# Designing a minibinder for a DUF3996 domain-containing protein

The target is a DUF3996 domain-containing protein from Bacteria candidate phyla.

Target sequence: MTKKLFILGIIMGLWAIPITAQERPSKDLSQDRTLGIGLQAPCAFSFRYWLTEGFGLELNGFVISIGNFTSGCVAGKVLLRLADTDVFDFYTIFEANIHIGEYWGGPSVGDIALKAGMELSVLPSLAINLEFGEALLFGPGGVSATPAVSLGLHYYFVRTPQPQPAE

Starting binder sequence: DEEEEYFKLRFSLILAFLKILMKIIKKLKEAGDDEEKKIKYAFKIFKLFFIYFLISLYVQYIYYYYKN

The two are predicted to dock like this:
Amino acid sequence: MTKKLFILGIIMGLWAIPITAQERPSKDLSQDRTLGIGLQAPCAFSFRYWLTEGFGLELNGFVISIGNFTSGCVAGKVLLRLADTDVFDFYTIFEANIHIGEYWGGPSVGDIALKAGMELSVLPSLAINLEFGEALLFGPGGVSATPAVSLGLHYYFVRTPQPQPAE
Amino acid sequence: DEEEEYFKLRFSLILAFLKILMKIIKKLKEAGDDEEKKIKYAFKIFKLFFIYFLISLYVQYIYYYYKN
Repeated sequence: MTKKLFILGIIMGLWAIPITAQERPSKDLSQDRTLGIGLQAPCAFSFRYWLTEGFGLELNGFVISIGNFTSGCVAGKVLLRLADTDVFDFYTIFEANIHIGEYWGGPSVGDIALKAGMELSVLPSLAINLEFGEALLFGPGGVSATPAVSLGLHYYFVRTPQPQPAE
Repeated sequence: DEEEEYFKLRFSLILAFLKILMKIIKKLKEAGDDEEKKIKYAFKIFKLFFIYFLISLYVQYIYYYYKN
């Protein structure tokens, strides 16, 4: 029973390869790398770094330890931008998440996910995003599949002037 | 038995989702440098993930509602 879910996880990961094969020409935004910090629910503090126009990495994490209660996570994401405009972009995410303690009250130890997201620039340096997909949860009882959603807010450090550079 | 039917349903849904995703990815790759088509198919992929998320959520809700 769980063998089919493991195979699906591998297939989900392998199908990200065709998306990554798309090359993007250099962009005249004068910023090939965009560094963002912020929040990404449910795995909280977020560090997002676009290495190229089409390829980015993200680290998420938090740990709360109060008395005998410990809850947290550490997640790594590969981001693949499919298309972009000056205001929003579309991307896909492959995510691995390690669960710490009683993550969301459950006994799970981690998950992997495949998602798609949209990021909207609400201010020159500030963007929100919404990501949807499916995750495979790993726990003591085996592997289960579950819907996944994530909502985030990132402040990007901008190195170049905006489209209308004004003082 | 009901658990087995649930896992079979989710497996079938994931396979159907992946088949549709591959078709749209093919069209996205065929768009090349056509910016309008790239945005069009990127948005279709985003919509596909969103629709699948809703279906996945509904199936999970129904299963656990009747289990409890």

Every structure and outcome here comes from computation, and no affinity has been measured.

## The second helix and its surroundings

Round 1 combines L15E and F49M. Binder Leu15, in helix 1, has no lasting target contact, while Phe49, in helix 2, rests on target Leu114, Lys115 and Ala116. How does the pair compare with the starting design?

Prediction: The variant binds more weakly. Met49 keeps those neighbors and Glu15 finds none, but the binder shifts. Flexible methionine may brace the interface less well than a ring, though either mutation could be responsible.

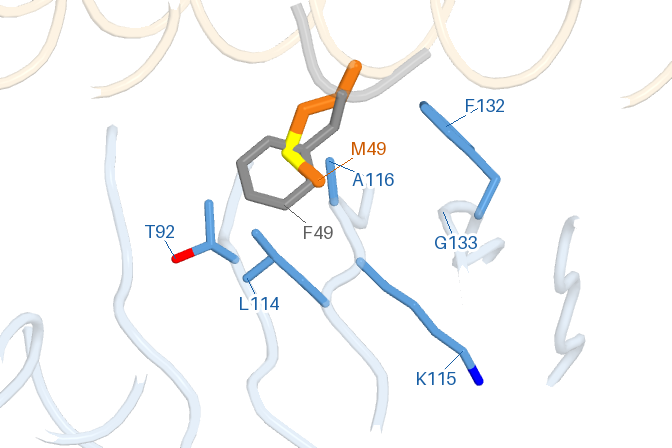
F49M near target Leu114, Lys115 and Ala116, with the old side chain gray, the new one orange and target residues blue. Dashes in these pictures mark polar contacts in a single prediction; the text counts only contacts that most of the models share.

Round 2 tries I39L in helix 2, where Ile39 touches target Thr85. Does moving the side chain's branch matter?

Prediction: Binding is essentially unchanged. Leu39 keeps Thr85 and also reaches target Phe90, suggesting that either shape fits. The starting design remains the incumbent, the best so far.

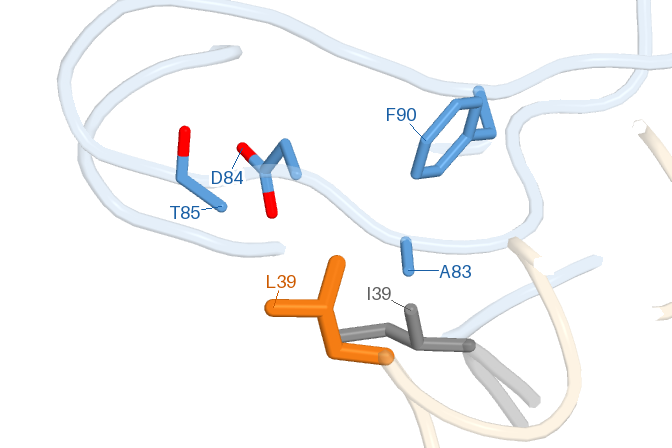
I39L beside target Thr85 and Phe90.

Round 3 pairs A42G with Q60H, both in helix 2. Ala42 sits against target Leu82 and Phe90, and Gln60 hydrogen-bonds to target Thr146 while touching Pro147. What follows from replacing both?

Prediction: The complex is greatly destabilized, and the binder cannot be placed reliably. Glycine may loosen the helix and histidine may miss the hydrogen bond, but their effects cannot be separated.

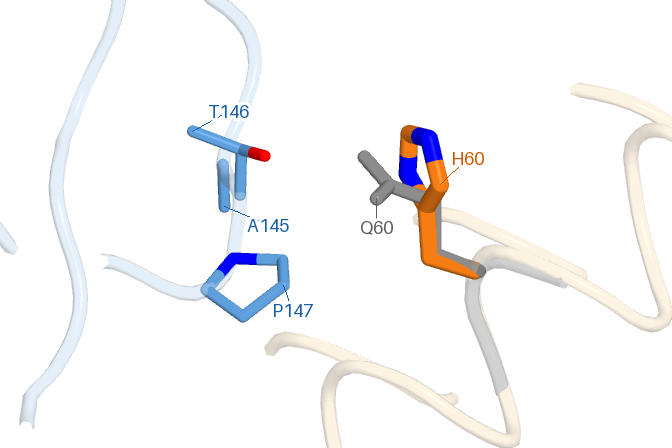
Q60H overlaid on the earlier pose, near target Thr146 and Pro147.

Round 4 makes K38G in helix 2. Lys38 only grazes target Leu82 and Ala83. How much does its side chain contribute?

Prediction: The mutation weakens binding. Gly38 just brushes target Arg24, while binder Leu28, Ala42 and Phe46 each lose a contact. Glycine's flexibility probably unsettles the helix, affecting more than its own position.

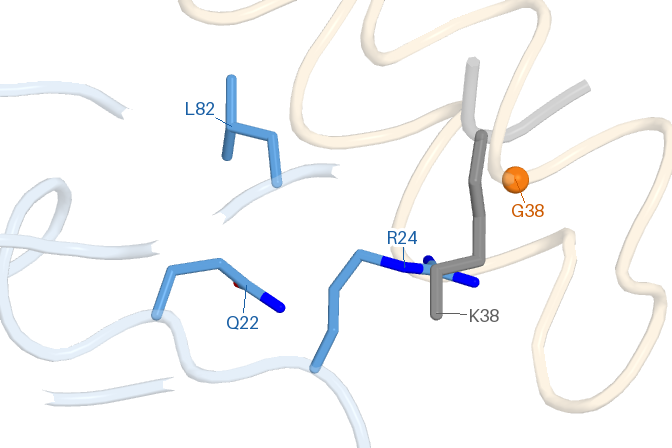
K38G near target Arg24 and Leu82.

Round 5 introduces Y52H in helix 2, where Tyr52 lies against target Glu134. What does a smaller ring do here?

Prediction: This design binds more tightly and becomes the incumbent. His52 makes little contact with Glu134, but binder Phe49 gains target Thr92 and Phe53 gains Gly133, as a few other contacts lapse. The smaller ring may let its neighbors settle closer.

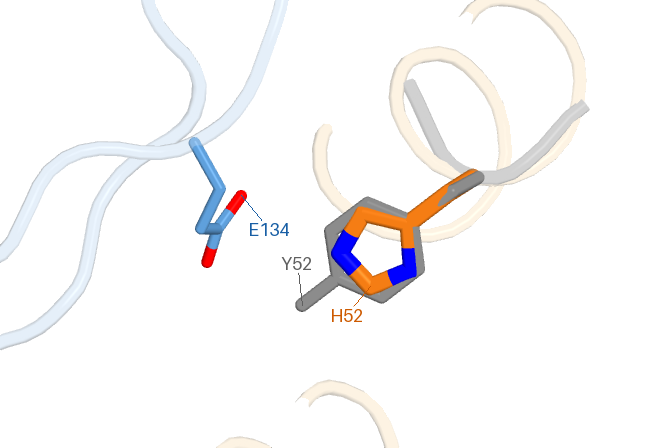
Y52H beside target Glu134, with the old binder overlaid on the new pose.

## Around target Glu134 and Pro147

Round 6 tests R10F in helix 1. Arg10 forms a salt bridge with target Glu134 and both touches Ala145 and hydrogen-bonds to its backbone. Can an aromatic ring serve instead?

Prediction: Binding is far weaker, with no dependable placement of the binder. Phenylalanine has neither a charge nor a side-chain hydrogen-bond donor, which likely explains the loss.

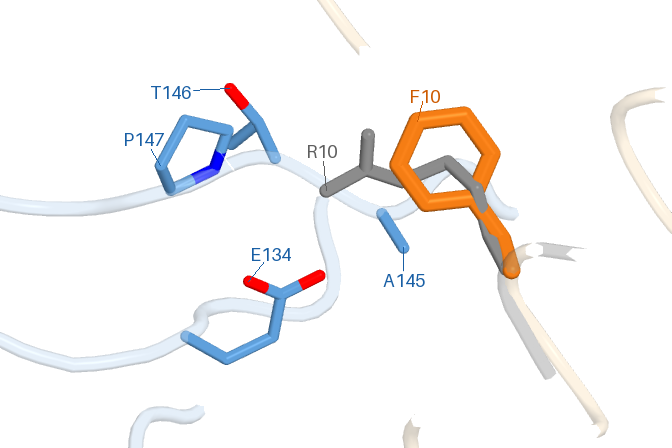
R10F overlaid on the earlier pose, near target Glu134 and Ala145.

Round 7 replaces the same arginine through R10N. Can a polar amide take over its links to target Glu134 and Ala145?

Prediction: The complex is strongly destabilized. Asn10 holds no persistent target contact, and binder Ile14 loses Glu134. Polarity alone seems insufficient without arginine's reach and charge.

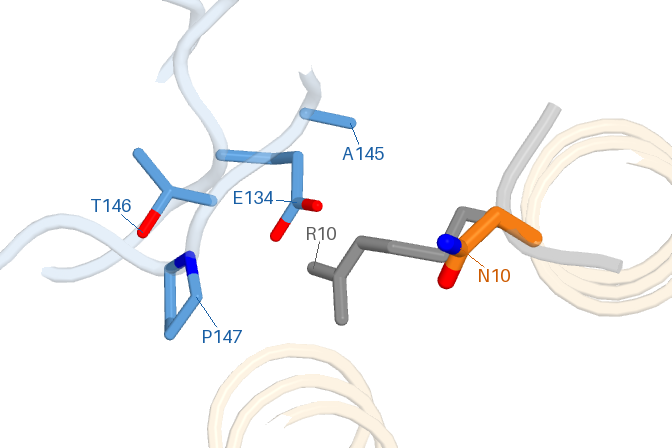
R10N near target Glu134 and Ala145.

Round 8 brings F53M to helix 2. Phe53 spans target Phe132, Gly133, Pro147, Ala148 and Val149. How does methionine fare on this surface?

Prediction: It binds much more weakly. Met53 retains only Phe132 and Val149, and a new hydrogen bond from binder His52 to target Glu134 does not compensate. A broad ring probably bridges these strands better than a narrow chain.

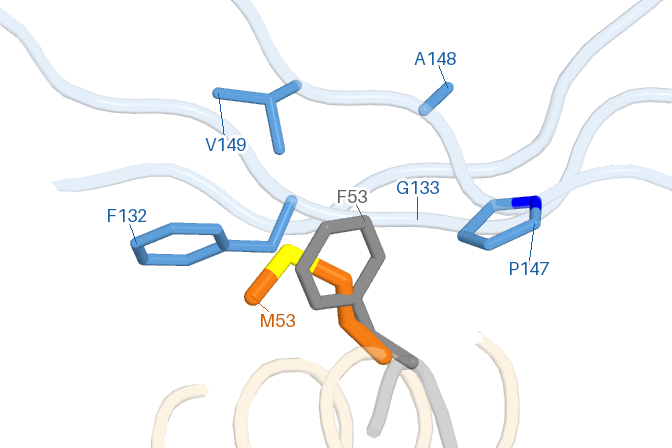
F53M among target Phe132, Pro147 and Val149.

Round 9 makes S56L in helix 2, where Ser56 hydrogen-bonds to target Glu134. What happens with a larger, nonpolar side chain?

Prediction: The mutation sharply destabilizes the complex. Leu56 touches target Glu134 and Pro147 but cannot form serine's hydrogen bond, although binder His52 gains one to Glu134. Crowding a carboxylate with hydrocarbon is probably costly.

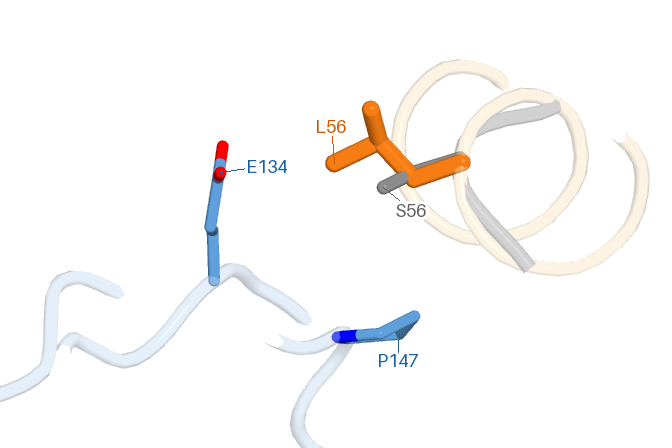
S56L near target Glu134 and Pro147, with the old binder overlaid on the new pose.

## The hydrophobic patch and its rim

Round 10 tries F49D. In the incumbent, Phe49 covers target Thr92, Leu114, Lys115, Ala116 and Phe132. How does an acidic residue suit this spot?

Prediction: The variant binds more weakly. Asp49 keeps only Ala116 and Phe132 and makes no salt bridge to Lys115. A short, charged side chain seems a poor match for this largely nonpolar surface.

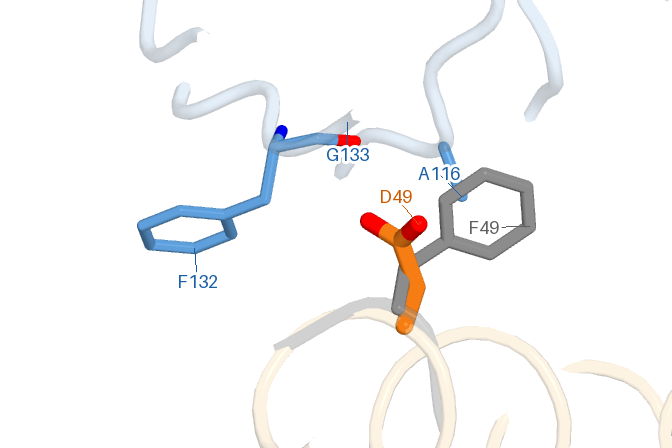
F49D near target Ala116 and Phe132, with the old binder overlaid on the new pose.

Round 11 joins L28Y in helix 1 with L57A in helix 2. Leu28 now scarcely reaches target Leu82, and Leu57 leans on target Pro147. What comes of enlarging one and trimming the other?

Prediction: The pair stabilizes the complex, and both mutations join His52 in the new incumbent. Tyr28 lies against Leu82 and hydrogen-bonds to its backbone, while Ala57 still touches Pro147. The added hydrogen bond is a plausible cause, but neither mutation is tested alone.

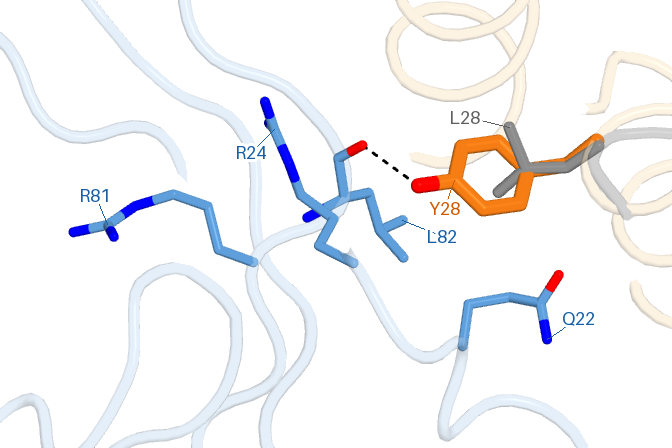
L28Y near target Arg81 and Leu82, with the old binder overlaid on the new pose.

Round 12 makes F50W in helix 2, where Phe50 meets target Phe132. Does a larger ring system change anything?

Prediction: The variant binds about as well as the incumbent, which stays. Trp50 touches the same single residue, so its extra surface apparently goes unused.

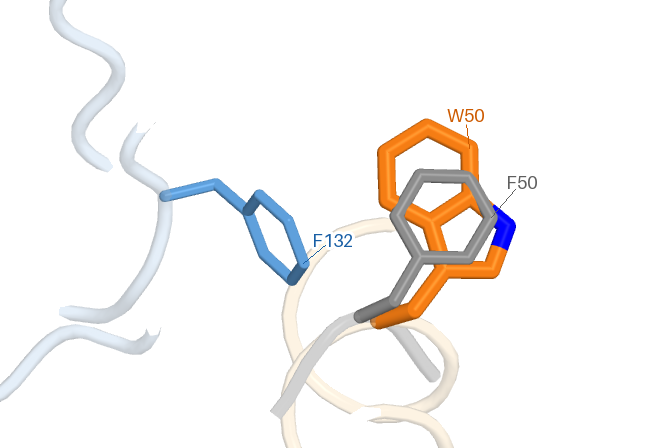
F50W beside target Phe132.

Round 13 combines I14T in helix 1 and F46V in helix 2. Ile14 touches target Glu134, and Phe46 covers target Phe90, Ala116, Gly117, Met118 and Phe132. How do two smaller residues perform?

Prediction: Binding becomes far weaker. The binder moves, Thr14 contacts target Ile10 instead, and Val46 keeps only Phe90 and Phe132. Valine probably underfills the patch, though the threonine may share the blame.

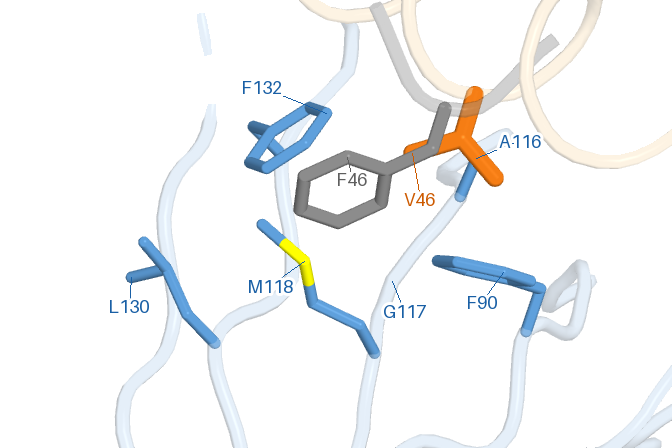
F46V among target Phe90, Ala116, Met118 and Phe132.

## Where both helices meet the target

Round 14 applies R10F to the current incumbent along with K29M, also in helix 1. Arg10 links to target Glu134 and Ala145, and Lys29 touches target Gln22. Does this setting alter the response to phenylalanine?

Prediction: The complex is again greatly destabilized. In a shifted pose, Phe10 touches target Leu8 and Ala145, Met29 only skims Gln22, and binder Gln60 loses its hydrogen bond to target Thr146. Given rounds 6 and 7, the missing arginine is the likelier cause.

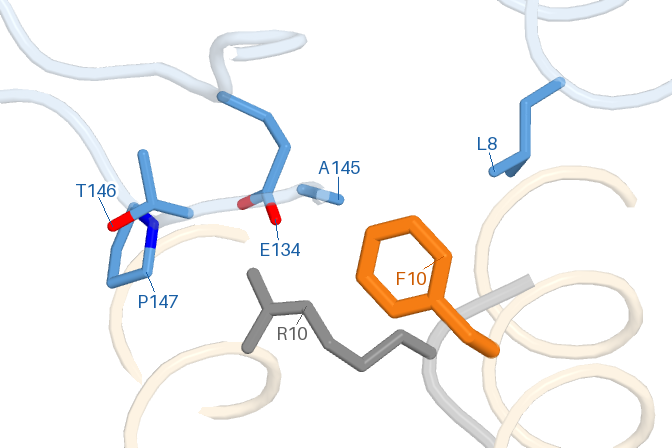
R10F near target Leu8, Glu134 and Ala145.

Round 15 tests A57F, where binder Ala57 contacts target Pro147. What does an aromatic ring offer beside proline?

Prediction: Binding holds roughly level, so Ala57 stays. Phe57 still touches only Pro147, and the binder shifts, trading contacts elsewhere. This position appears tolerant of size.

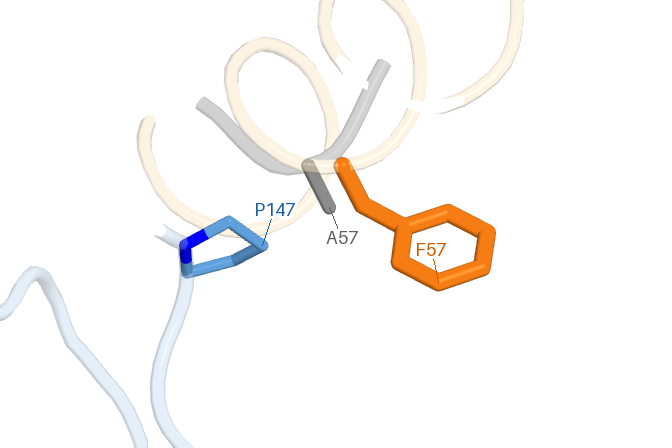
A57F beside target Pro147.

Round 16 pairs M22L with F49V. Met22, in helix 1, has no consistent target contact, while Phe49 rests on target Leu114, Lys115 and Ala116. What is the effect of two branched, nonpolar replacements?

Prediction: The variant binds much more weakly. Leu22 also finds no lasting partner, Val49 loses Leu114, and the pose changes. The mutations are not separated, but the result fits the earlier signs that position 49 needs a large ring.

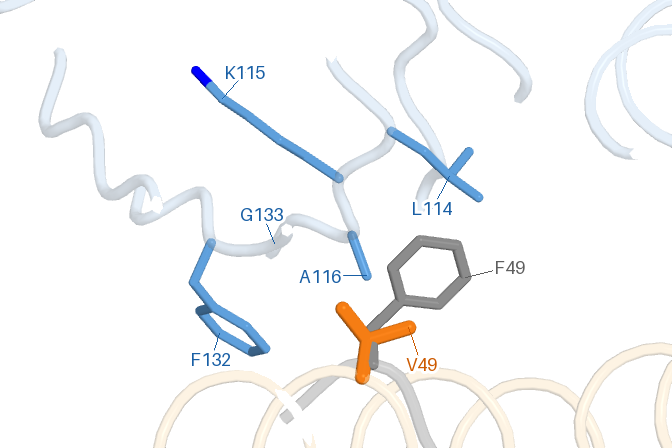
F49V near target Leu114, Lys115 and Ala116.

Round 17 makes F17W in helix 1, where Phe17 lies at the limit of contact with target Leu114. How does tryptophan behave here?

Prediction: It stabilizes the complex and is carried into the new incumbent. Trp17 contacts target Leu114 and Glu134, while binder Phe49 regains Phe132 and Ser56 regains Pro147. Unlike at position 50, the larger ring seems to have a gap to fill.

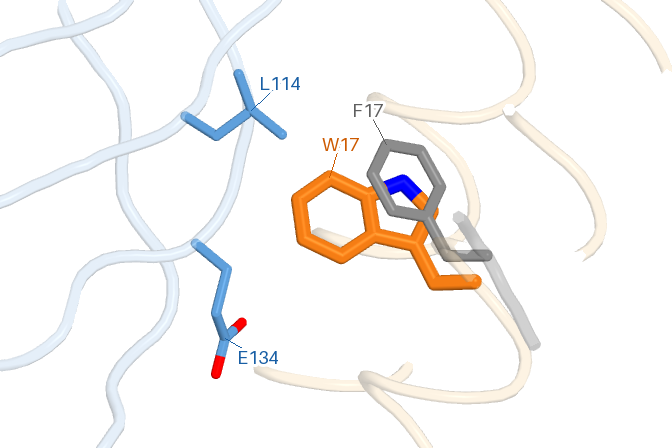
F17W beside target Leu114 and Glu134.

Round 18 combines E4A and I14K in helix 1. Glu4 touches target Met1, and Ile14 touches target Leu8 and Glu134. What results from removing one charge and adding another?

Prediction: Binding is far weaker, even though Lys14 forms a salt bridge with Glu134. Ala4 loses its contact, the binder shifts, and Trp17 leaves both its target partners. Lysine may disrupt nonpolar packing, but E4A could also contribute.

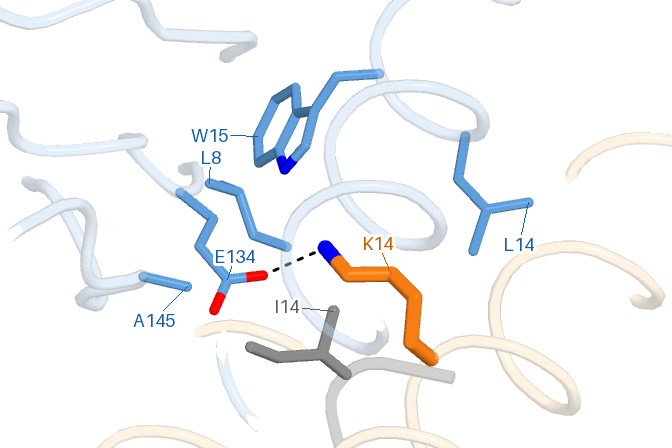
I14K near target Leu8 and Glu134.

## What this target wants from a binder

The best design comes from round 17 and carries F17W, L28Y, Y52H and L57A. It has a confidently modelled interface and is predicted to bind far more tightly than the starting design.

Final binder sequence: DEEEEYFKLRFSLILAWLKILMKIIKKYKEAGDDEEKKIKYAFKIFKLFFIHFLISAYVQYIYYYYKN

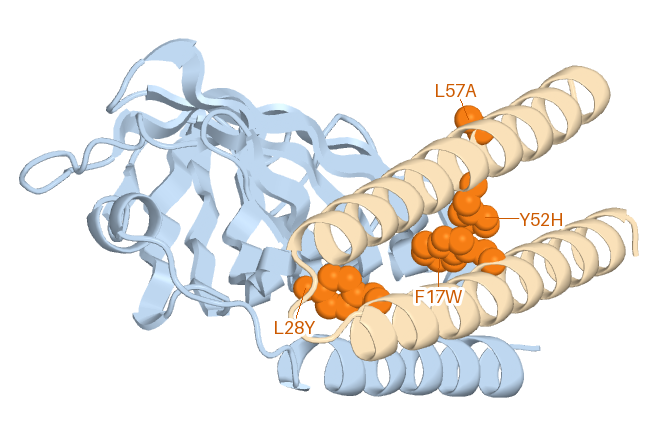
The final complex, with the target pale blue, the binder pale orange and side chains that differ from the start as orange spheres.

The predictions favor broad aromatic side chains against the target's strands. Binder Phe46 covers the patch around target Phe90 and Met118, Phe49 lies over Leu114 to Ala116, and Phe53 bridges Phe132 and Pro147 to Val149. Every variant that replaces one of these rings is predicted to bind more weakly, although position 46 is changed only alongside another mutation.

Around target Glu134, the predictions favor a long, positively charged arginine at binder position 10, a small hydrogen-bonding serine at 56, and histidine over tyrosine at 52. In the final model, all three make polar interactions with that glutamate. Tryptophan at 17 fills in beside it.

Evidence from paired mutations also supports keeping nonpolar Ile14, Tyr28 for its hydrogen bond to the backbone of target Leu82, and Gln60 for its bond to target Thr146. Binder positions 39, 50 and 57 tolerate the nonpolar alternatives tried.

The predictions argue against glycine in helix 2, smaller or charged replacements for the central rings, and nonpolar replacements for Arg10 or Ser56. They also caution against counting on an added salt bridge when the surrounding packing is lost.